# Fitting an antibody to a helix of a head-tail adaptor protein

An arginine sits at the end of a helix in the head-tail adaptor protein from Streptosporangiaceae, offering a partner both a positive charge and a long stem to lie against. Both chains of the binder, an antibody Fv, meet it. All structures and binding effects described here are computed, and none has been measured in a laboratory.

Target sequence: MSQWRVLIEENVGSANGKEWRVSDIYEVKGERAEARSIAYELAVRHQPQHPMNQGTRSVYRISDDEYLTTIKGATAKYHYRVVVAELLTLDASEELS

Starting binder: VH: QVQLVQSGAEVKKPGSSVKVSCKASGGSISDHPLSWVRQAPGQGLEWMGWIMAFLDFTNYAQKFQGRVIITADESSNTAYMELNSLKSEDTAVYYCAKLEVLEDPNSEGGYSFSITIWGQGTMVTVSS VL: DIVLTQTPLSLPVSLGDQASISCRSSQSVQESNGLNDFHWYLQKPGQSPKLLIYKISNLFSGVPDRFSGSGSGTDFTLKISRVEAEDLGVYFCSQEELFFKVTFGAGTKLELK

Predicted structure:
């Protein structure tokens, strides 16, 4: 079972209650390289909640594990972040005998 | 301006392997996903897999998993598709095809990956 | 797996006719996030396929405006308002799922009567 995830961070909620948070977590069946390919696709194609009326999109590769996509709205710029992450699952402690 | 030029036709026996090359000019083999698609005589298009060389990642259609190997050599700007354990059903024209990002003018901020550039095709004939 | 069913498989026309080609998907195109795309390709005799219409209705560069695409959900249509000789060939629909899957229809051959 893969521990790799692709996280999307963006502003969610209504105009008066927008919060920056993780809006999606994509599970990855394969290894990190597969997660990186998913992140690249999402950086280009993900449709964030804001802005409602999208203008020009610019995609920035910060690293192979991190993208920032900016989108001009009617009156402001918005962005979302796509991050490749490893889920740290702490195994249950083995009892030492 | 990007062009994809593939290796020439091949005749193979069942059980053997074939390796088709795809050389890019006017652009990089590795800056967008590159797909391989085949077409049996008189039939439709069948997607085989793709490579994202800039991320060192390949993905294969389930039908070809275990038989196909897709690679790229960035120094020669050339991709390769190797199909093993050939059967007569593998007789087809094999295409390399480059995906590009296209903007949706009717939905600003909408984008797709679409195959925009195709190689000329390589006929592979498998006969005894 | 997605199955794309094109109708008709063969469409005989006279030059100047209107033409309509249908493609039905076994799974609805996801409208959420816009991450499941539908395209049309034309393969002229002896040539490689070429992108014609992307994302249901957008004409690719250099494609004449006599071509149009429409549809939603599972039902998609390509139309040619007036067929010209260079439009003859095989038309393929395609559906691209997020995360690695591309499916093609079986094709519709547009040919002279």
């Amino acid at each position: 079972m893969s521990q790799w995830r692709v996280l999307i961070e963006e502003n969610v909620g209504s105009a008066n209650g927008k919060e920056w948070r993780v809006s999606d977590i994509y599970e990855v069946k394969g290894e990190r390289a597969e997660a990186r390919s998913i992140a690249y696709e999402l950086a280009v194609r993900h449709q964030p909640q804001h802005p409602m009326n999208q203008g020009t999109r610019s995609v920035y590769r910060i690293s192979d594990d991190e993208y920032l996509t900016t989108i001009k709205g009617a009156t402001a710029k918005y962005h979302y972040r796509v991050v490749v992450a490893e889920l740290l699952t702490l195994d249950a402690s083995e009892e030492l005998s | 301006q990007v062009q994809l030029v593939q290796s020439g036709a091949e005749v193979k026996k069942p059980g053997s392997s074939v390796k088709v090359s795809c050389k890019a000019s006017g652009g990089s083999i590795s800056d967008h996903p590159l797909s391989w698609v085949r077409q049996a005589p008189g039939q439709g298009l069948e997607w085989m897999g793709w490579i994202m060389a800039f991320l060192d990642f390949t993905n294969y259609a389930q039908k070809f998993q275990g038989r196909v190997i897709i690679t790229a050599d960035e120094s020669s700007n050339t991709a390769y598709m190797e199909l093993n354990s050939l059967k007569s059903e593998d007789t087809a024209v094999y295409y390399c095809a480059k995906l590009e990002v296209l903007e949706d003018p009717n939905s600003e901020g909408g984008y797709s990956f679409s195959i925009t550039i195709w190689g000329q095709g390589t006929m592979v004939t498998v006969s005894s | 797996d997605i199955v794309l069913t094109q109708t008709p498989l063969s469409l005989p026309v006279s030059l100047g006719d209107q033409a309509s080609i249908s493609c039905r998907s076994s799974q609805s195109v996801q409208e959420s996030n816009g991450l499941n795309d539908f395209h049309w390709y034309l393969q002229k005799p002896g040539q490689s396929p070429k992108l014609l219409i992307y994302k249901i209705s957008n004409l690719f560069s250099g494609v004449p405006d006599r071509f149009s695409g429409s549809g939603s959900g599972t039902d998609f249509t390509l139309k040619i308002s007036r067929v010209e000789a260079e439009d003859l060939g095989v038309y393929f629909c395609s559906q691209e799922e997020l995360f690695f899957k591309v499916t093609f229809g079986a094709g519709t051959k547009l040919e002279l009567k």

The prefixes H: and L: mark the binder's heavy and light chains, while target residues, such as that arginine, Arg45, have none. Numbering runs sequentially along each chain. The starting binder is the first running best.

## H:Gly109→Ala and L:Leu98→Val

The backbone of H:Gly109, in CDR-H3, hydrogen-bonds to Gln47 and Arg57, and L:Leu98, in CDR-L3, rests against Glu41. So if we introduce alanine and valine, does predicted binding go down?

Yes, it drops. The candidate has no reliable modelled placement, so contacts cannot explain the loss, and neither substitution can be singled out.

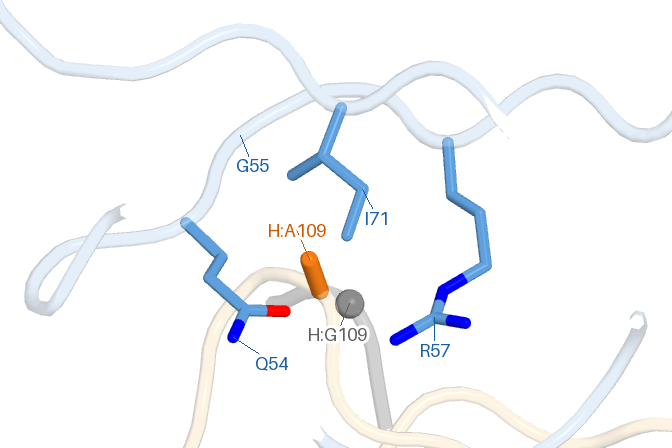
H:Gly109→Ala near Gln54 and Arg57, with the old side chain gray, the new one orange and target residues blue. Here and below, any dashes link polar atoms that lie close in one sampled model; the text goes by what most predictions agree on, which may be fewer bonds.

## L:Phe99→Asn

In CDR-L3, L:Phe99 lies against Ile38 and makes a backbone hydrogen bond to Glu41. With asparagine here, is the binder predicted to become less sticky?

No, it becomes stickier, and this candidate is now the running best. Asparagine keeps both contacts and adds a hydrogen bond to Ser37, whose hydroxyl probably suits a small amide better than a ring.

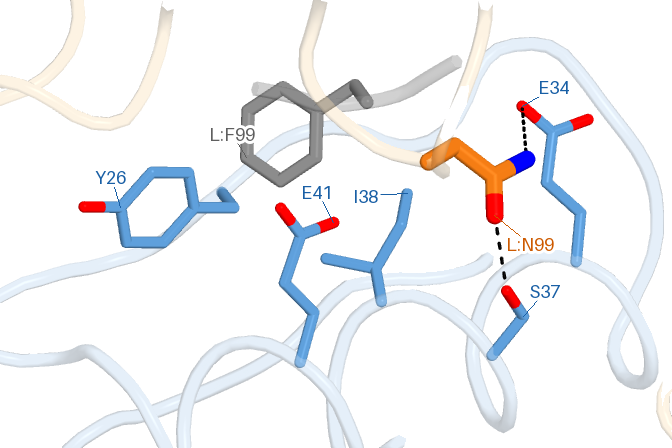
L:Phe99→Asn beside Ser37, Ile38 and Glu41.

## H:Phe57→Thr and H:Glu108→Pro

H:Phe57, in CDR-H2, covers Ala33, Glu34 and Ser37, while H:Glu108, in CDR-H3, grazes the target's Gln47, Met52, Asn53 and Gln54. Suppose you might order this candidate: should it bind better or worse than the running best?

Better; predicted binding improves, and both substitutions carry forward. Threonine only brushes Ala33, proline skims Gln54, and L:Leu98 loses its packing with Glu41, so contacts do not explain the gain. Proline may stiffen the loop, but its effect is not isolated.

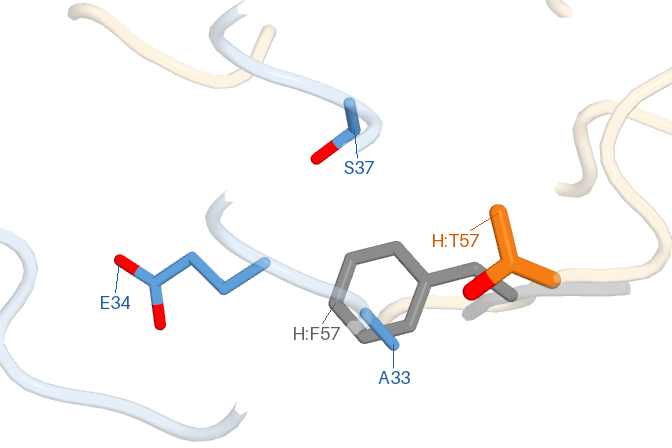
H:Phe57→Thr beside Ala33, Glu34 and Ser37.

## H:Thr57→Ser

H:Thr57 only just reaches Ala33. If we trim it to serine, does modelled binding go down?

No, it holds steady, and the running best keeps threonine. Serine makes the same faint contact, suggesting that the extra methyl group matters little.

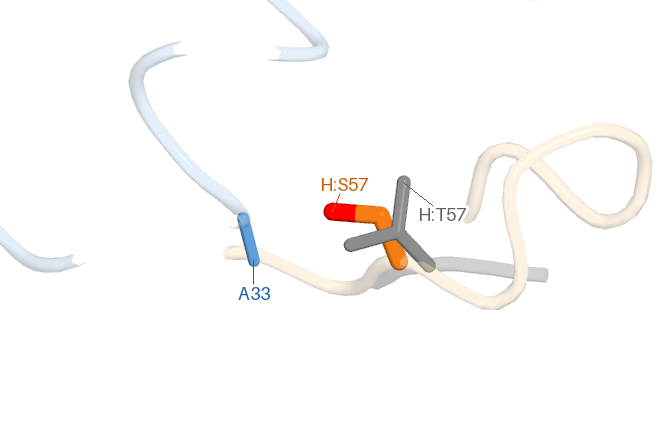
H:Thr57→Ser next to Ala33.

## H:Phe54→Trp and L:Asn99→Tyr

H:Phe54, in CDR-H2, leans on Tyr40 and Arg61, with a backbone hydrogen bond to the latter. L:Asn99 engages Ser37, Ile38 and Glu41. With both enlarged, does the binder become less sticky?

Yes, it is predicted to be far less sticky. Tryptophan retains only Tyr40. Tyrosine still touches Ile38 but trades the bonds to Ser37 and Glu41 for packing and a hydrogen bond with Glu34, perhaps because its ring cannot fit where the amide does.

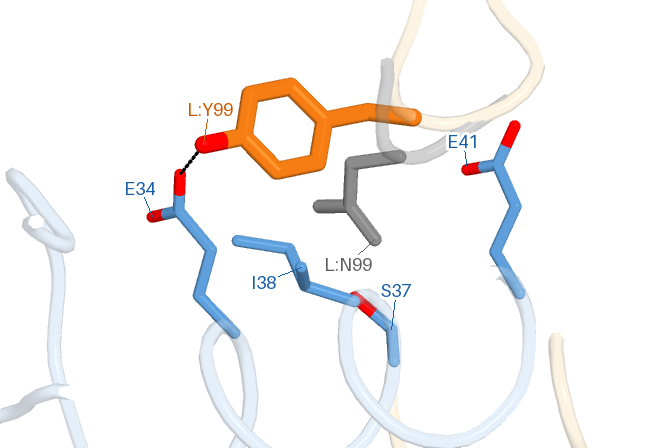
L:Asn99→Tyr among Glu34, Ser37, Ile38 and Glu41.

## H:Gly109→Ser and H:Phe113→Lys

H:Gly109 bonds to Gln47 and Arg57, and H:Phe113, in the same loop, nestles among Tyr40, Glu41, Val44 and Arg45. Would you expect better or worse binding than the running best?

Much worse; predicted binding falls sharply, and no dependable arrangement emerges. Burying a positive charge beside Arg45 is a plausible cause, though losing the flexible glycine may contribute.

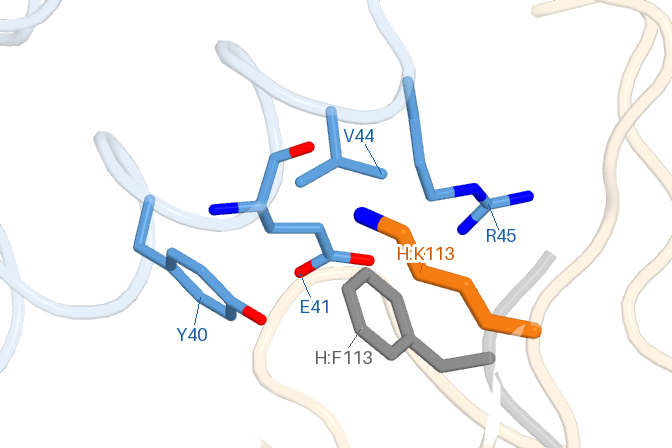
H:Phe113→Lys, laid onto the earlier design's pose, with Tyr40, Glu41, Val44 and Arg45.

## L:Phe100→Arg

In the running best, the ring of L:Phe100 in CDR-L3 presses against Tyr40 and Glu41. So if we introduce arginine, does computed binding go down?

Yes, it drops steeply. Arginine leaves both partners and merely grazes Lys29. L:Leu98 regains Glu41, but the hydrogen bonds from H:Gly109 to Gln47 and from L:Asn33 to Tyr26 disappear. The ring probably helps seat the whole binder.

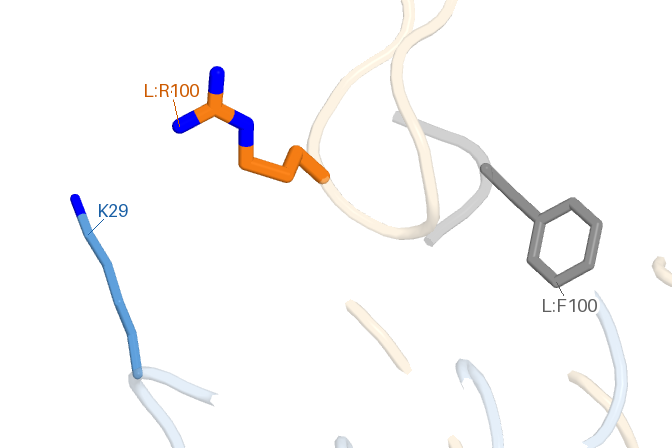
L:Phe100→Arg near Lys29, with the old binder laid onto the new pose.

## H:Tyr111→Trp and L:Leu98→His

H:Tyr111, in CDR-H3, lies against Arg57 and makes a backbone hydrogen bond to Arg45, while L:Leu98 touches Ile38. Does this pair of substitutions make the binder less sticky?

Yes, less sticky by prediction. Tryptophan keeps both contacts and adds Val44, but histidine hardly reaches Glu41. H:Phe113 also loses Glu41, and L:Asn33 its bond to Tyr26. Either substitution may be unsettling its neighbours.

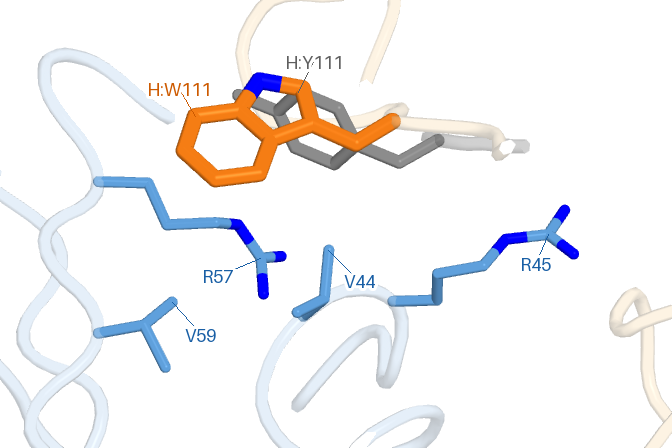
H:Tyr111→Trp with Val44, Arg45, Arg57 and Val59.

## H:Tyr111→Asn and H:Phe113→Lys

H:Tyr111 meets Arg45 and Arg57, and H:Phe113 spans the helix from Tyr40 to Arg45. If you ordered this candidate, should it bind better or worse than the running best?

Far worse, the prediction says, and it yields no trustworthy bound structure. Removing two rings likely strips CDR-H3 of much of its packing surface.

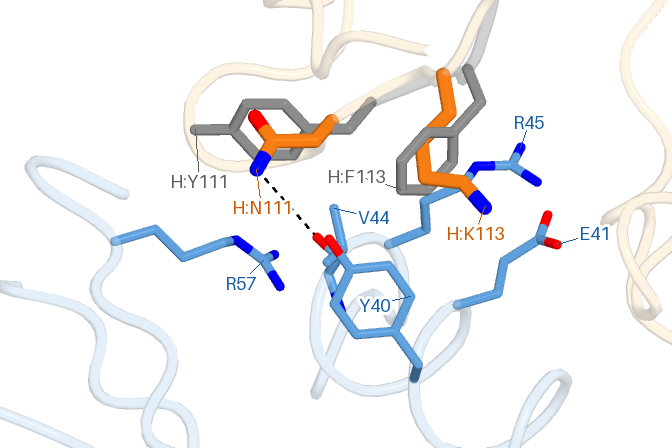
H:Tyr111→Asn and H:Phe113→Lys with Tyr40, Glu41, Val44, Arg45 and Arg57.

## L:Asp37→Met

L:Asp37, in CDR-L1, forms a salt bridge with Arg45. If methionine takes its place, does predicted binding go down?

Yes, it drops. Methionine lies against Arg45, but neutral packing apparently cannot replace the charge pair. The bond from L:Asn33 to Tyr26 also goes, and although L:Lys55 no longer sits near the like-charged Arg45, any relief seems insufficient.

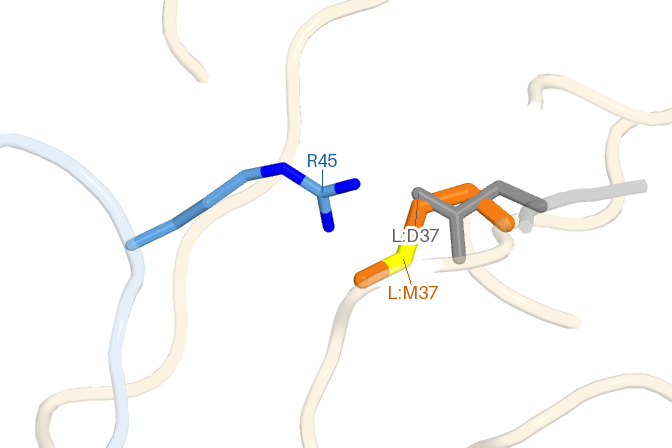
L:Asp37→Met beside Arg45.

## H:Thr57→Phe and L:Phe100→Leu

H:Thr57 brushes Ala33, and L:Phe100 covers Tyr40 and Glu41. With one ring restored and another removed, does the binder become less sticky?

Yes, far less sticky in the computation, which cannot place it with confidence. Earlier designs dock with H:Phe57, so suspicion falls on leucine, which lacks a flat aromatic face, though both may contribute.

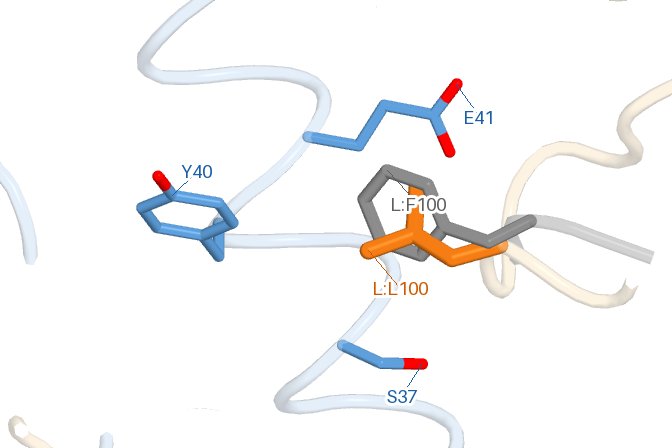
L:Phe100→Leu with Ser37, Tyr40 and Glu41.

## H:Phe54→Trp

H:Phe54 contacts Tyr40 and Arg61. With tryptophan as the only substitution, does the candidate bind better or worse than the running best?

Neither; predicted binding is about the same, and phenylalanine stays. Tryptophan again keeps only Tyr40, so the Arg61 contacts seem dispensable. This points to L:Asn99→Tyr as the likely source of the earlier paired loss.

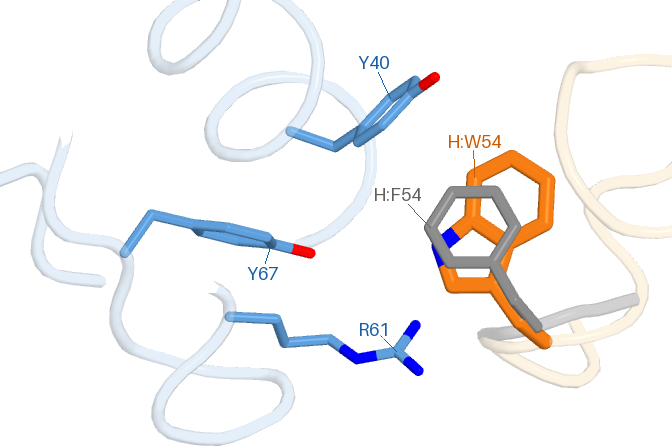
H:Phe54→Trp with Tyr40, Arg61 and Tyr67.

## H:Phe113→Glu

H:Phe113 sits among Tyr40, Glu41, Val44 and Arg45. So if we introduce a negative charge, does modelled binding go down?

Yes, it plunges, leaving no credible placement. Glutamate could in principle pair with Arg45, but this spot probably needs nonpolar bulk, a reading that also fits both lysine candidates.

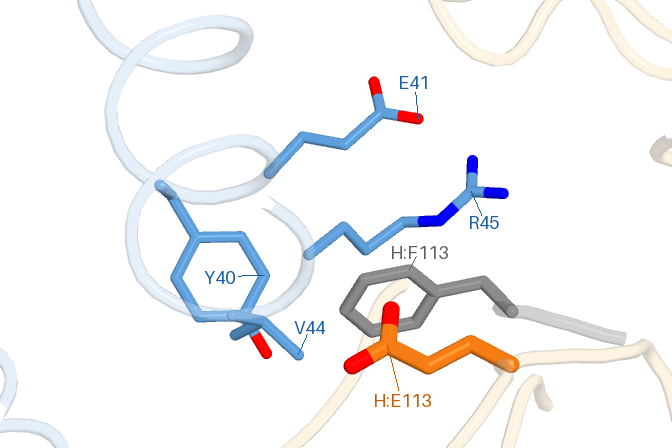
H:Phe113→Glu, laid onto the earlier design's pose, with Tyr40, Glu41, Val44 and Arg45.

## H:Gly110→Tyr and L:Phe100→Arg

H:Gly110, in CDR-H3, skims Gln47, while L:Phe100 rests on Tyr40 and Glu41. With tyrosine and arginine there, is the binder less sticky?

Yes, it is predicted to be much less sticky, and its position is uncertain. The arginine is already very costly alone, and tyrosine evidently offers no rescue.

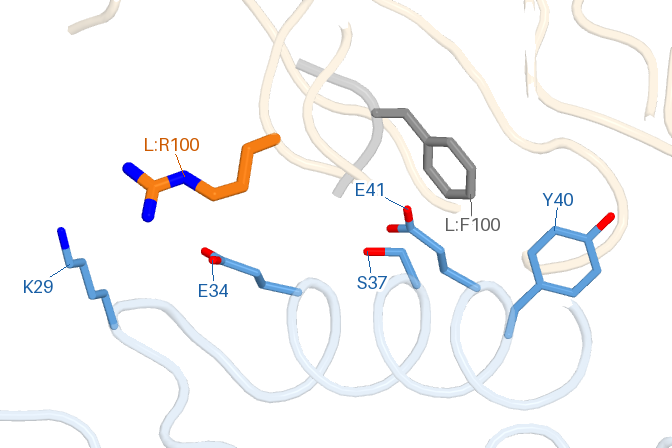
L:Phe100→Arg, laid onto the earlier design's pose, with Lys29, Tyr40 and Glu41.

## H:Pro33→Leu and L:Phe100→Asn

H:Pro33, in CDR-H1, lightly touches Tyr40, which L:Phe100 contacts along with Glu41. Before ordering this candidate, would you bet on better or worse binding?

Far worse; computed binding falls heavily, with no reliable contacts to inspect. Losing the ring is again the likely cause, although replacing proline could also reshape its loop.

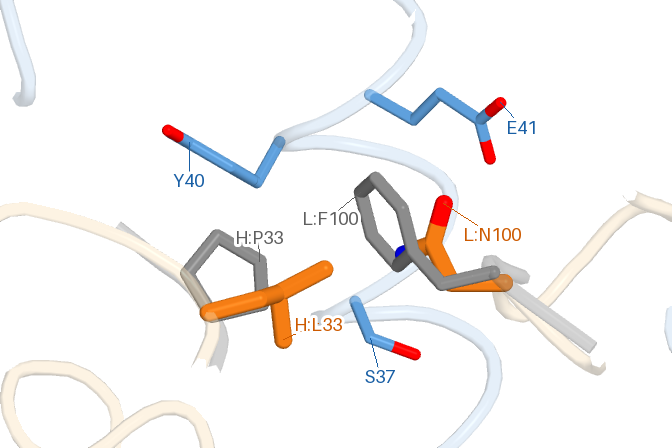
H:Pro33→Leu and L:Phe100→Asn, laid onto the earlier design's pose, with Ser37, Tyr40 and Glu41.

## H:Met52→Leu and L:Leu35→Phe

H:Met52, in CDR-H2, touches Ser37 and Tyr40, and L:Leu35, in CDR-L1, lies against Tyr26, Leu42 and Arg45. If we introduce leucine and phenylalanine, does predicted binding go down?

No, it goes up, and both substitutions join the running best. H:Leu52 keeps only Tyr40, while L:Phe35 holds all three partners and adds His46 and a backbone hydrogen bond to Arg45. H:Asp31 gains a backbone hydrogen bond to Tyr40, and L:Asn33 loses its bond to Tyr26. The larger ring may fill its niche better, but the credit cannot be divided.

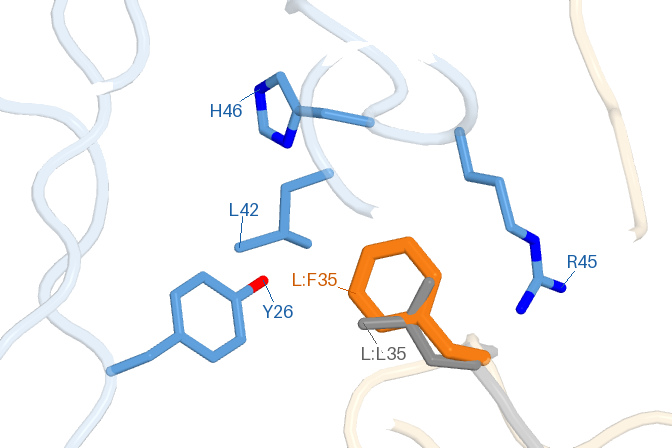
L:Leu35→Phe among Tyr26, Leu42, Arg45 and His46.

## What this target wants from a binder

The overall best carries H:Met52→Leu, H:Phe57→Thr, H:Glu108→Pro, L:Leu35→Phe and L:Phe99→Asn. It is predicted to bind far better than the start, with moderate confidence in its modelled interface.

Final binder: VH: QVQLVQSGAEVKKPGSSVKVSCKASGGSISDHPLSWVRQAPGQGLEWMGWILAFLDTTNYAQKFQGRVIITADESSNTAYMELNSLKSEDTAVYYCAKLEVLEDPNSPGGYSFSITIWGQGTMVTVSS VL: DIVLTQTPLSLPVSLGDQASISCRSSQSVQESNGFNDFHWYLQKPGQSPKLLIYKISNLFSGVPDRFSGSGSGTDFTLKISRVEAEDLGVYFCSQEELNFKVTFGAGTKLELK

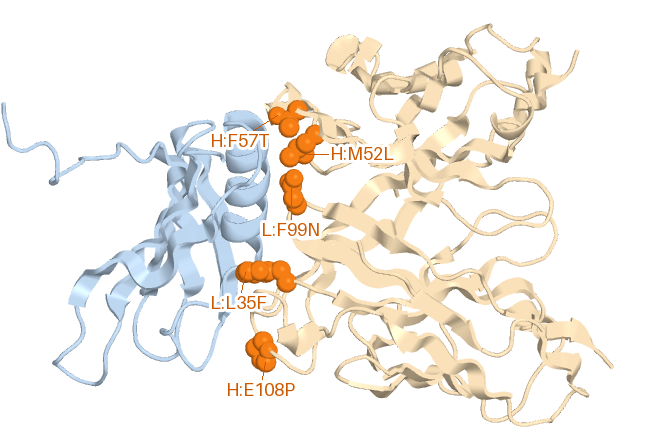
The whole final complex, with the target pale blue, the binder pale orange and side chains that differ from the start as orange spheres.

The predictions favor phenylalanines at H:113 and L:100, lying on the helix around Tyr40 and Glu41. At Arg45 they favor a negative partner, L:Asp37, and near Ser37 a small hydrogen-bonding side chain, L:Asn99. On the weaker evidence of paired substitutions, they also favor a ring at L:35 and keeping H:Gly109 and H:Tyr111, whose backbone bonds reach Gln47, Arg57 and Arg45.

There is latitude at H:54, which accepts phenylalanine or tryptophan, and at H:57, which accepts threonine or serine. The predictions argue against charge at H:113, non-aromatic replacements at L:100, a bulky ring at L:99, and giving up the salt bridge to Arg45.